Nanobody swaps at the surface of an ABM domain

A tryptophan set in a helix is the landmark of this site, a patch of helices, strands and loops on an ABM domain-containing protein from Actinomycetes. Every structure and binding outcome described here was predicted computationally, and none was measured.

Target: MTDNNLDDELCVWTYWVRLDREDEFRRLLAQHWPTLRRLGFVLDEEPMVLRSVEDPPVYVEIFTWASEGMRPAHNHPDVIPIWEGLKALVEVRDEGRSVPGMSFPFYRRIQLQEN

Starting nanobody: QVQLQESGGGLVQAGGSLRLSCAASGSGIIIFFVGWYRQAPGKQRELVAHSPTPTRIEYADSVKGRFTISRDNAKNTVYLQMNSLKPEDTAVYYCNAEISKNFFPLEEYWGQGTQVTVSS

Structure prediction before any mutation:
Amino acid sequence: MTDNNLDDELCVWTYWVRLDREDEFRRLLAQHWPTLRRLGFVLDEEPMVLRSVEDPPVYVEIFTWASEGMRPAHNHPDVIPIWEGLKALVEVRDEGRSVPGMSFPFYRRIQLQEN
Amino acid sequence: QVQLQESGGGLVQAGGSLRLSCAASGSGIIIFFVGWYRQAPGKQRELVAHSPTPTRIEYADSVKGRFTISRDNAKNTVYLQMNSLKPEDTAVYYCNAEISKNFFPLEEYWGQGTQVTVSS
């Protein structure tokens, strides 16, 4: 298995969720990572899922794509309905988003040194 | 509809430089995977450079150290900086990208190509 390759992509998915739709969003998000994991598209490392303390709500989902997992996920019949549903529950708040109401930047893990 | 348009090709003397651009048209698009390919007359199309992930870049051995792929996501544009050009770099250069409109699905696109000619 090549999932632990240093070339795997850590991503931080941010969702600007409509205040009146959080229960529906949480139920759907609960299916997201487990579906990706079952299909082998992400590393076997449970995601960190966060909600902003303050309203309007912002949710963050942090996970790592397995090598070669990201491309097939974007066309997979079990994944697309989840992404359609999540997209329907978000709203536009600021410019510069990857998609209206959502953001998907990639990050690299780094090790900070004291001093 | 998403279209890729290359520019920046032309005639240059050996040792010179060119910068190719590949602009993706359309609103709400996300460029995921990008690459540059080239094809000389009578030859198969070959990979020059690609970025299979936002953080990983790979080059053909024949261009390492001379060519640099980059992108500007705000402009939906991919670049290929070509330095220290040689006559064997003469080819039609094609950009290739896998692009999503509205997050999914990913679809593959090719540009029409731009001619690069390097004279001795």
């Amino acid at each position: 298995m090549t999932d632990n390759n240093l070339d795997d992509e850590l991503c931080v998915w941010t969702y600007w969720v409509r205040l009146d739709r959080e229960d529906e969003f949480r139920r759907l998000l609960a299916q997201h990572w487990p579906t990706l994991r079952r299909l082998g598209f992400v590393l076997d490392e449970e995601p960190m899922v966060l909600r902003s303390v303050e309203d309007p709500p912002v949710y963050v989902e942090i996970f790592t794509w397995a090598s070669e997992g990201m491309r097939p996920a974007h066309n997979h019949p079990d994944v697309i309905p989840i992404w359609e549903g999540l997209k329907a529950l978000v709203e536009v708040r600021d410019e510069g988003r990857s998609v209206p109401g959502m953001s998907f930047p990639f990050y690299r893990r780094i090790q900070l040194q004291e001093n | 509809q998403v279209q890729l348009q290359e520019s920046g090709g032309g005639l240059v003397q050996a040792g010179g430089s060119l910068r190719l651009s590949c602009a993706a048209s359309g609103s709400g698009i996300i460029i995921f995977f990008v690459g540059w390919y080239r094809q000389a007359p009578g030859k198969q199309r070959e990979l020059v450079a690609h970025s299979p992930t936002p953080t990983r870049i790979e080059y053909a051995d024949s261009v390492k150290g001379r060519f640099t792929i980059s992108r500007d996501n705000a402009k939906n544009t991919v670049y290929l900086q070509m330095n220290s050009l040689k006559p064997e770099d003469t080819a039609v250069y094609y950009c290739n990208a896998e692009i999503s409109k509205n997050f999914f699905p990913l679809e593959e696109y090719w540009g029409q190509g731009t001619q690069v000619t390097v004279s001795s």

Numbering is sequential along each chain and follows no antibody scheme. All swaps were in the binder, and target residues are identified as such. At the outset, CDR1 lay against target M70, R71 and H74, CDR2 met target F106, and CDR3 covered the landmark, target W83. Each variant was built on, and compared with, the best design so far.

1. F104→V and P105→S altered CDR3, where the phenylalanine rested on target I80, W83 and E84 and the proline grazed target H74 and N75. The pair was predicted to be tolerated, with no clear gain, and was not kept. Valine retained only target I80, while serine made a backbone hydrogen bond to target H74. Unlike proline, serine has a backbone NH to donate, which may have offset the lost surface.

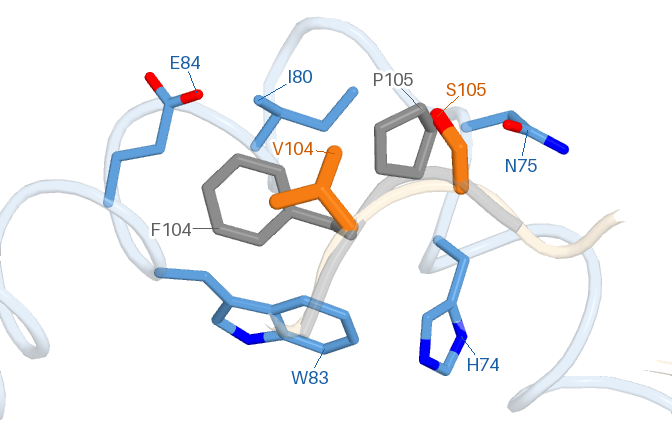
F104→V and P105→S near target H74, I80 and W83, with old side chains gray, new ones orange and target residues blue. The close-ups each come from a single predicted structure, whose polar contacts are dashed; only those that persist from model to model count as bonds in the text.

2. T55→V, N102→D and F103→W came together. T55 skimmed target E9 and R108, N102 hydrogen-bonded to the backbone of target K87, and F103 sat among target W13, W83, V99 and F104. The variant outperformed the start in silico and became the best design so far. V55 settled against target E9 and F106, D102 formed a salt bridge with target K87, and W103 additionally reached target M102. The indole plausibly filled this hydrophobic pocket better, although any of the swaps could have contributed.

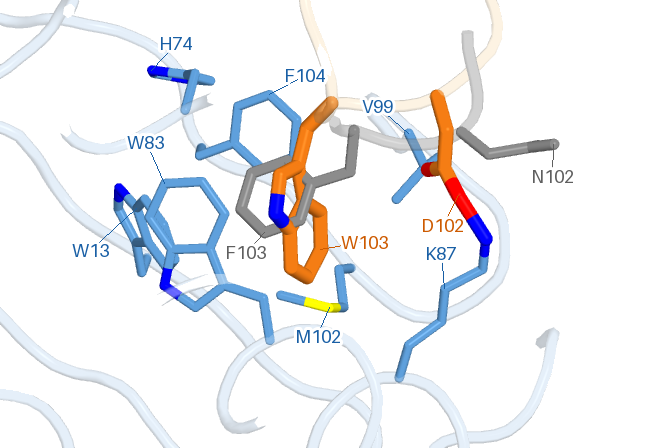
F103→W and N102→D beside target W13, W83, K87 and M102.

3. I30→M replaced a residue then only brushing target S98 and V99, and L106→R one that leaned on target H74 and bonded to the target N75 backbone. Predicted affinity fell, and both were dropped. M30 found no stable partner. R106 kept the leucine's contacts and hydrogen-bonded to target H74, but elsewhere binder R56 lost its salt bridge to target E9. Adding positive charge near target R71 may also have been costly.

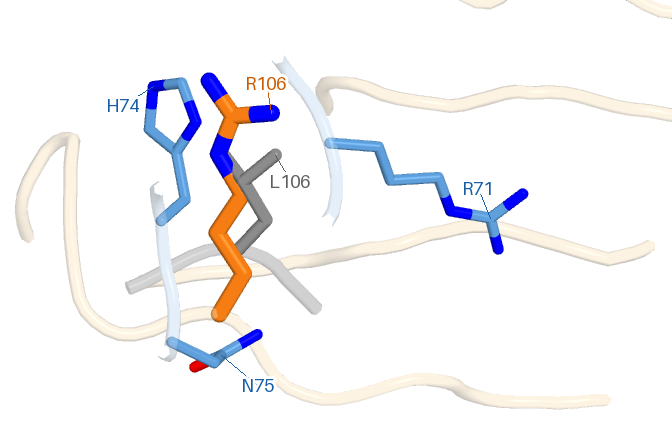
L106→R with target R71, H74 and N75.

4. F32→I changed a marginal contact with target H74, D102→G removed the partner of target K87, and W103→F restored the original pocket residue. The combination was predicted to be severely damaging and was discarded. No reliable complex emerged, so there were no new contacts to read. Losing bulk and a salt bridge while loosening CDR3 with glycine may have been too much at once.

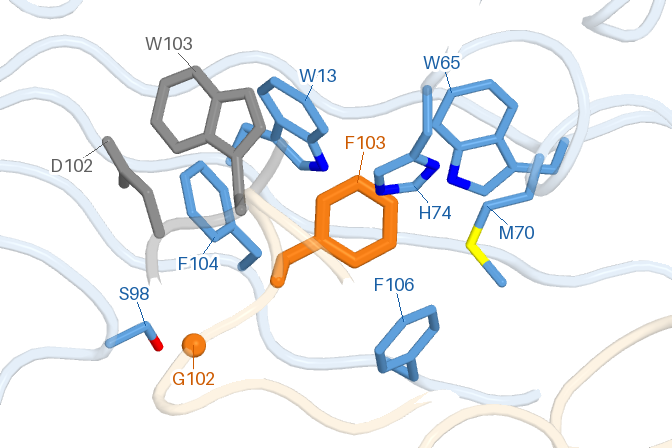
W103→F and D102→G, shown with target W13, M70, H74 and F104.

5. N96→I affected a residue at the fringe of target R71, and L106→W again replaced the leucine beside target H74 and N75. This variant underperformed in silico and was set aside. I96 made no lasting contact. W106 spread onto target M70 but gave up the backbone bond to target N75, so the extra bulk may have shifted the loop.

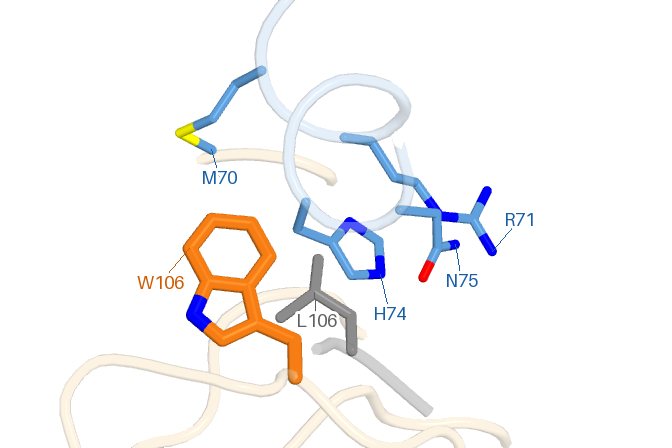
L106→W among target M70, R71, H74 and N75.

6. F33→D was paired with F104→L. The first ring lay on target M70 and R71, the second on target I80, W83 and E84. Predicted affinity fell steeply, and neither swap survived. The binder could not be placed with confidence. Since a variant with valine at 104 had been tolerated, I suspect the carboxylate beside the nonpolar target M70, though leucine cannot be cleared.

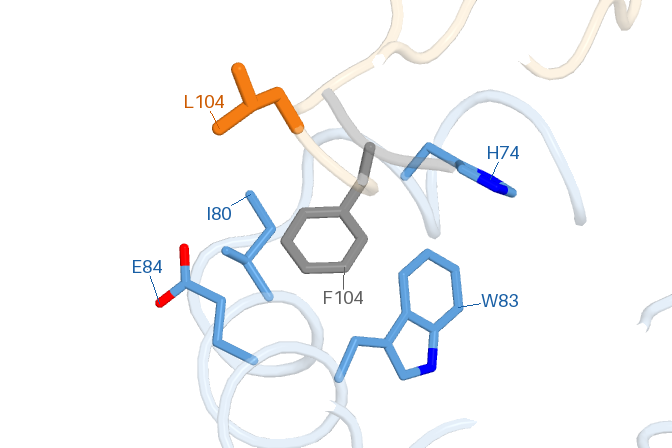
F104→L near target I80, W83 and E84.

7. V55→W, R56→N and L106→N were next. V55 contacted target E9 and F106, R56 bridged to target E9 and bonded to the target S67 backbone, and L106 adjoined target H74 and N75. The set was predicted to be damaging and was rejected. W55 added target W65 and N106 preserved the leucine's contacts, but N56 disengaged. Losing the arginine on this acidic edge probably outweighed the added ring.

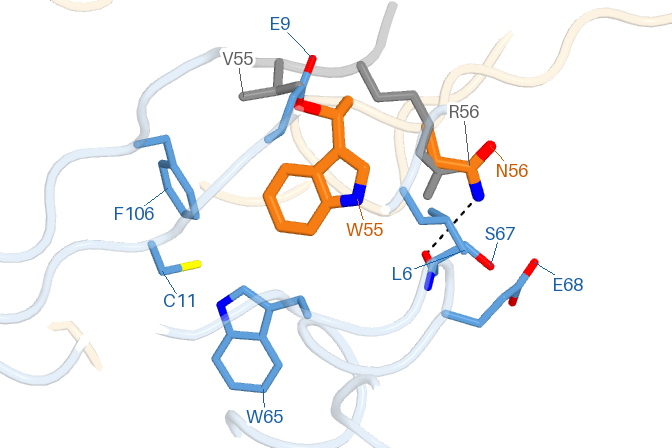
V55→W and R56→N beside target E9, W65, S67 and F106.

8. F32→W enlarged a ring that scarcely reached target H74, while P54→I replaced a proline resting on target F106. Predicted affinity rose, and this became the best design so far. W32 spanned target M70, H74, F104 and F106. I54 contacted target E9, M70 and F106 and hydrogen-bonded to the target E9 backbone. Together they seem to have covered an underused hydrophobic patch, more than repaying the loss of binder R56's salt bridge to target E9.

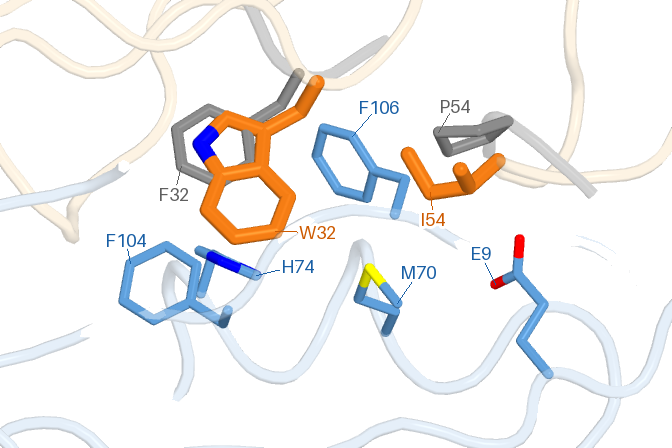
P54→I and F32→W with target E9, M70, H74, F104 and F106.

9. P52→F changed a residue making a backbone hydrogen bond with target R71, and D102→K reversed the charge facing target K87. The variant underperformed badly in silico and went no further. F52 made only glancing contacts, K102 drifted toward the target loop from S98 to P100, and binder I54 lost its bond to target E9. Repulsion between the lysines and a distorted CDR2 are both plausible causes.

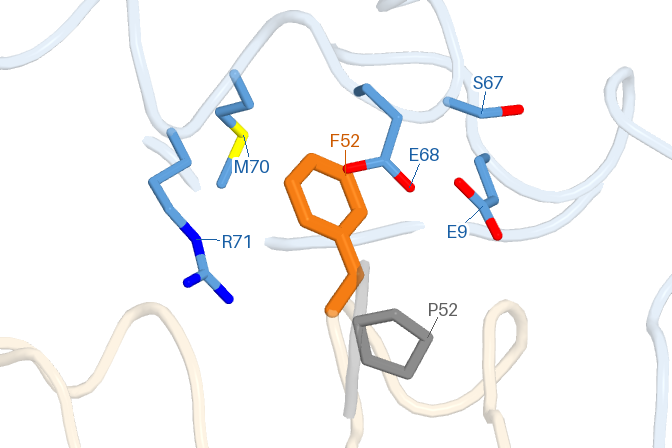
P52→F near target E9, S67, M70 and R71.

10. F33→L trimmed the side chain on target M70 and R71, and D102→N returned the salt-bridging partner of target K87 to its original identity. These swaps were predicted to be advantageous, giving a new best design so far. L33 kept both neighbours, and N102 regained the bond to the target K87 backbone. Binder I29 and V55 gained backbone bonds to target S98 and R108, respectively, and framework R71 met target F106. The binder may have seated better overall, and evidently did not need that salt bridge.

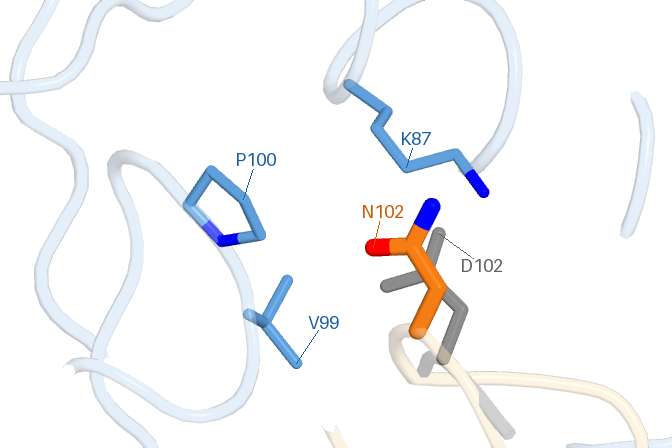
D102→N beside target K87, V99 and P100.

11. F104→L and P105→W revisited the ring against target I80, W83, E84 and K87 and the proline skirting target H74 and N75. Predicted affinity dropped sharply, so both were abandoned. W105 made a backbone bond to target H74 and covered target N75 and I80, but L104 held only target W83 and E84. Binder I30 and W32 also lost contacts, suggesting that the bulky newcomer disturbed the seating of CDR1.

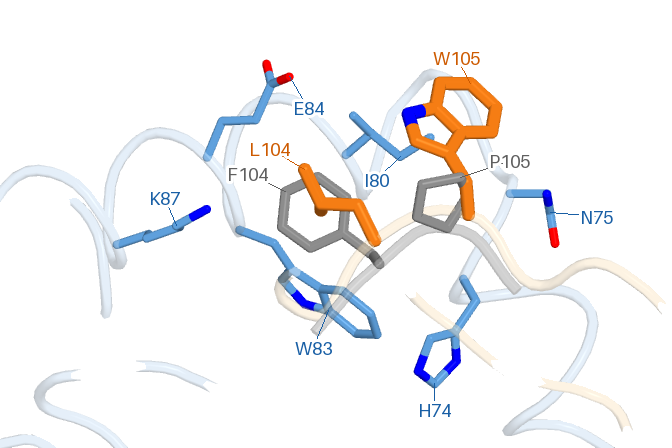
F104→L and P105→W with target H74, N75, I80 and W83.

12. G28→N, at the margin of target S98, accompanied the reversions I54→P and V55→T. I54 had engaged target E9, M70 and F106, and V55 target D7, E9 and R108. The variant underperformed in silico and was not adopted. N28 had no consistent partner, P54 kept only target F106, and T55 hydrogen-bonded to target E9. That bond apparently could not replace the lost packing and the backbone bonds to target E9 and R108.

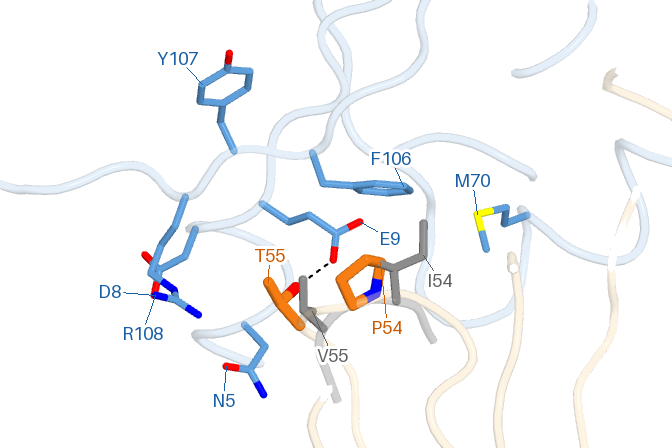
V55→T and I54→P near target E9, M70, F106 and R108.

13. G28→Y gave a side chain to the glycine near target S98, and L33→E put an acid where leucine met target M70 and R71. The pair was predicted to be damaging and was left behind. Y28 reached target V99 and P100, and E33 formed a salt bridge with target R71, yet binder positions 33 and 54 both let go of target M70. As with aspartate earlier, charge seemed a poor substitute for nonpolar cover.

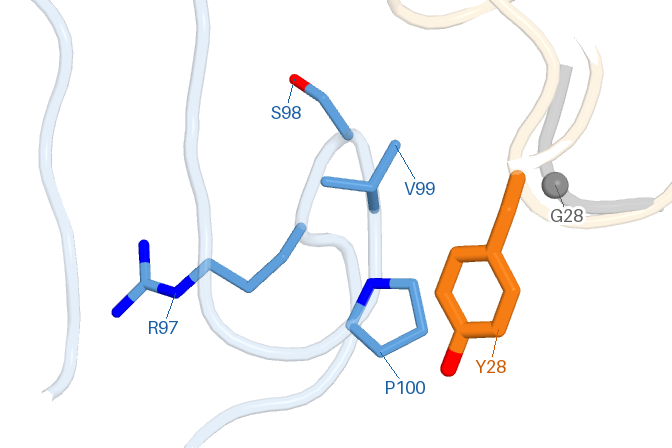
G28→Y beside target S98, V99 and P100.

14. N102→W replaced the asparagine bonded to target K87, and P105→T the proline lightly touching target H74 and N75. A large fall in predicted affinity ruled the variant out. W102 lay against target K87 and P100 without the hydrogen bond, while T105 made a backbone bond to target H74. CDR1 lost its hold on target S98, perhaps because the indole crowded that loop.

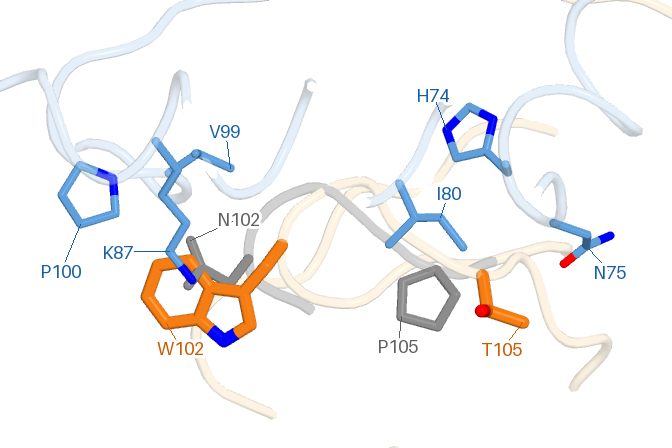
N102→W and P105→T with target H74, N75, K87 and P100.

15. W32→F and L33→F restored the original CDR1, and E98→D shortened the acid bridging to target R71. W32 had covered target M70, H74, F104 and F106, and L33 target M70 and R71. Predicted affinity declined, and the swaps were not retained. F33 kept its neighbours, but F32 no longer reached target F104, and D98 held the salt bridge without the accompanying packing. Reduced reach at 32 and 98 is a reasonable explanation.

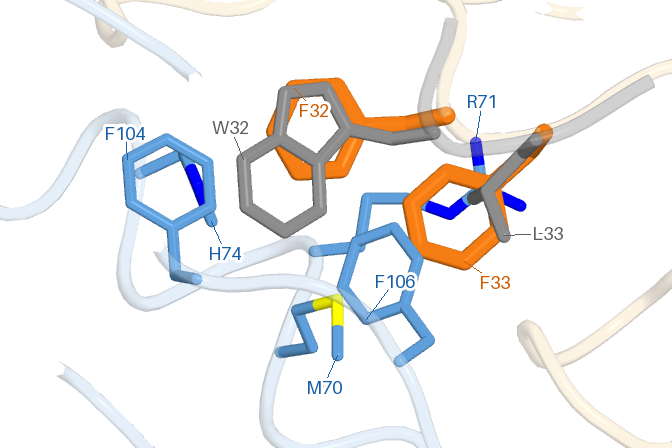
W32→F and L33→F among target M70, R71, H74, F104 and F106.

16. I54→F, F104→Q and P105→H altered the isoleucine on target E9, M70 and F106, the ring over target W83, and the proline near target H74. The result was predicted to be highly damaging and was discarded. With no trustworthy binding mode, contacts could not explain it, although polar glutamine would be expected to suit target I80 and W83 poorly.

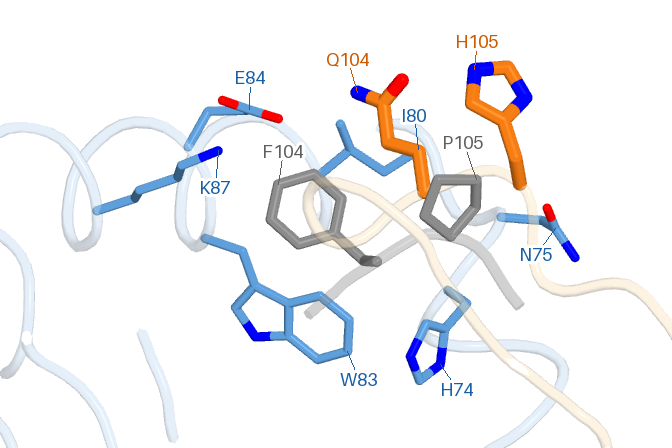
F104→Q and P105→H near target H74, I80, W83 and E84.

17. I30→L, I31→P and L106→F changed residues that, respectively, contacted target S98 and F104, grazed target F106, and leaned on target R71 and H74. In silico the variant underperformed by a wide margin, and it was dropped. Binder F106 gained target M70 and a backbone bond to target N75, but binder W32 lost target M70 and H74, and L30 lost target F104. The new ring may have displaced the tryptophan, or the proline may have bent CDR1.

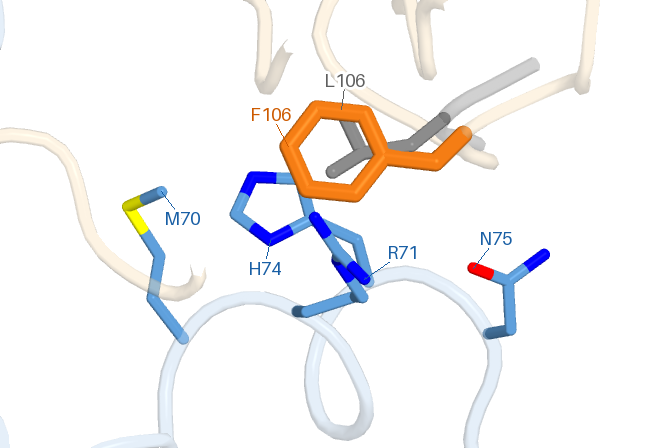
L106→F with target M70, R71, H74 and N75.

18. W32→F and I54→L were conservative changes to the residues sharing target M70 and F106. Predicted affinity nevertheless fell steeply, and neither was kept. F32 retained only target M70 and H74. L54 kept its backbone bond to target E9 but lost target M70, as did binder L33. Exact shape, beyond hydrophobicity alone, appeared to matter on this patch.

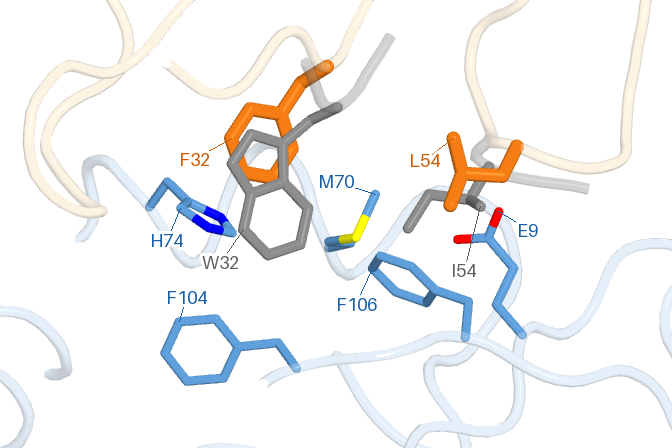
W32→F and I54→L beside target E9, M70, H74, F104 and F106.

The best design overall was variant 10, carrying F32→W, F33→L, P54→I, T55→V and F103→W. It far outperformed the start in silico, with a confidently modelled interface.

Final nanobody: QVQLQESGGGLVQAGGSLRLSCAASGSGIIIWLVGWYRQAPGKQRELVAHSPTIVRIEYADSVKGRFTISRDNAKNTVYLQMNSLKPEDTAVYYCNAEISKNWFPLEEYWGQGTQVTVSS

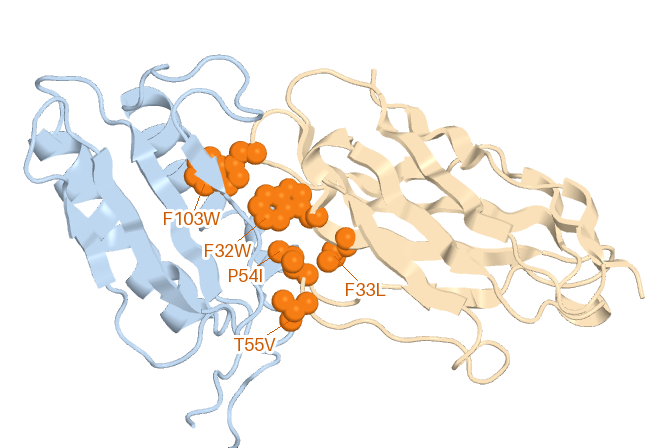
The final complex, with the target pale blue, the binder pale orange and side chains that differ from the start as orange spheres.

The predictions favored close-fitting hydrophobic cover of two regions, though swaps always came in groups, so individual credit is inferred. On the patch around target M70, H74 and F106, they favored binder W32, with L33 and I54 alongside. Around target W13 and W83, they favored binder W103 in the pocket and F104 against the helix, although valine at 104 was tolerated together with S105.

At the rim, the favored binder residues were V55 and R56 by the acidic target D7, E9 and E68, E98 opposite target R71, leucine at 106, and a small polar residue, asparagine or aspartate, at 102 facing target K87. The predictions argued against acids at binder position 33, a smaller side chain at 32, glycine, lysine or tryptophan at 102, and extra bulk at 105 or 106, where new local contacts often came with losses elsewhere.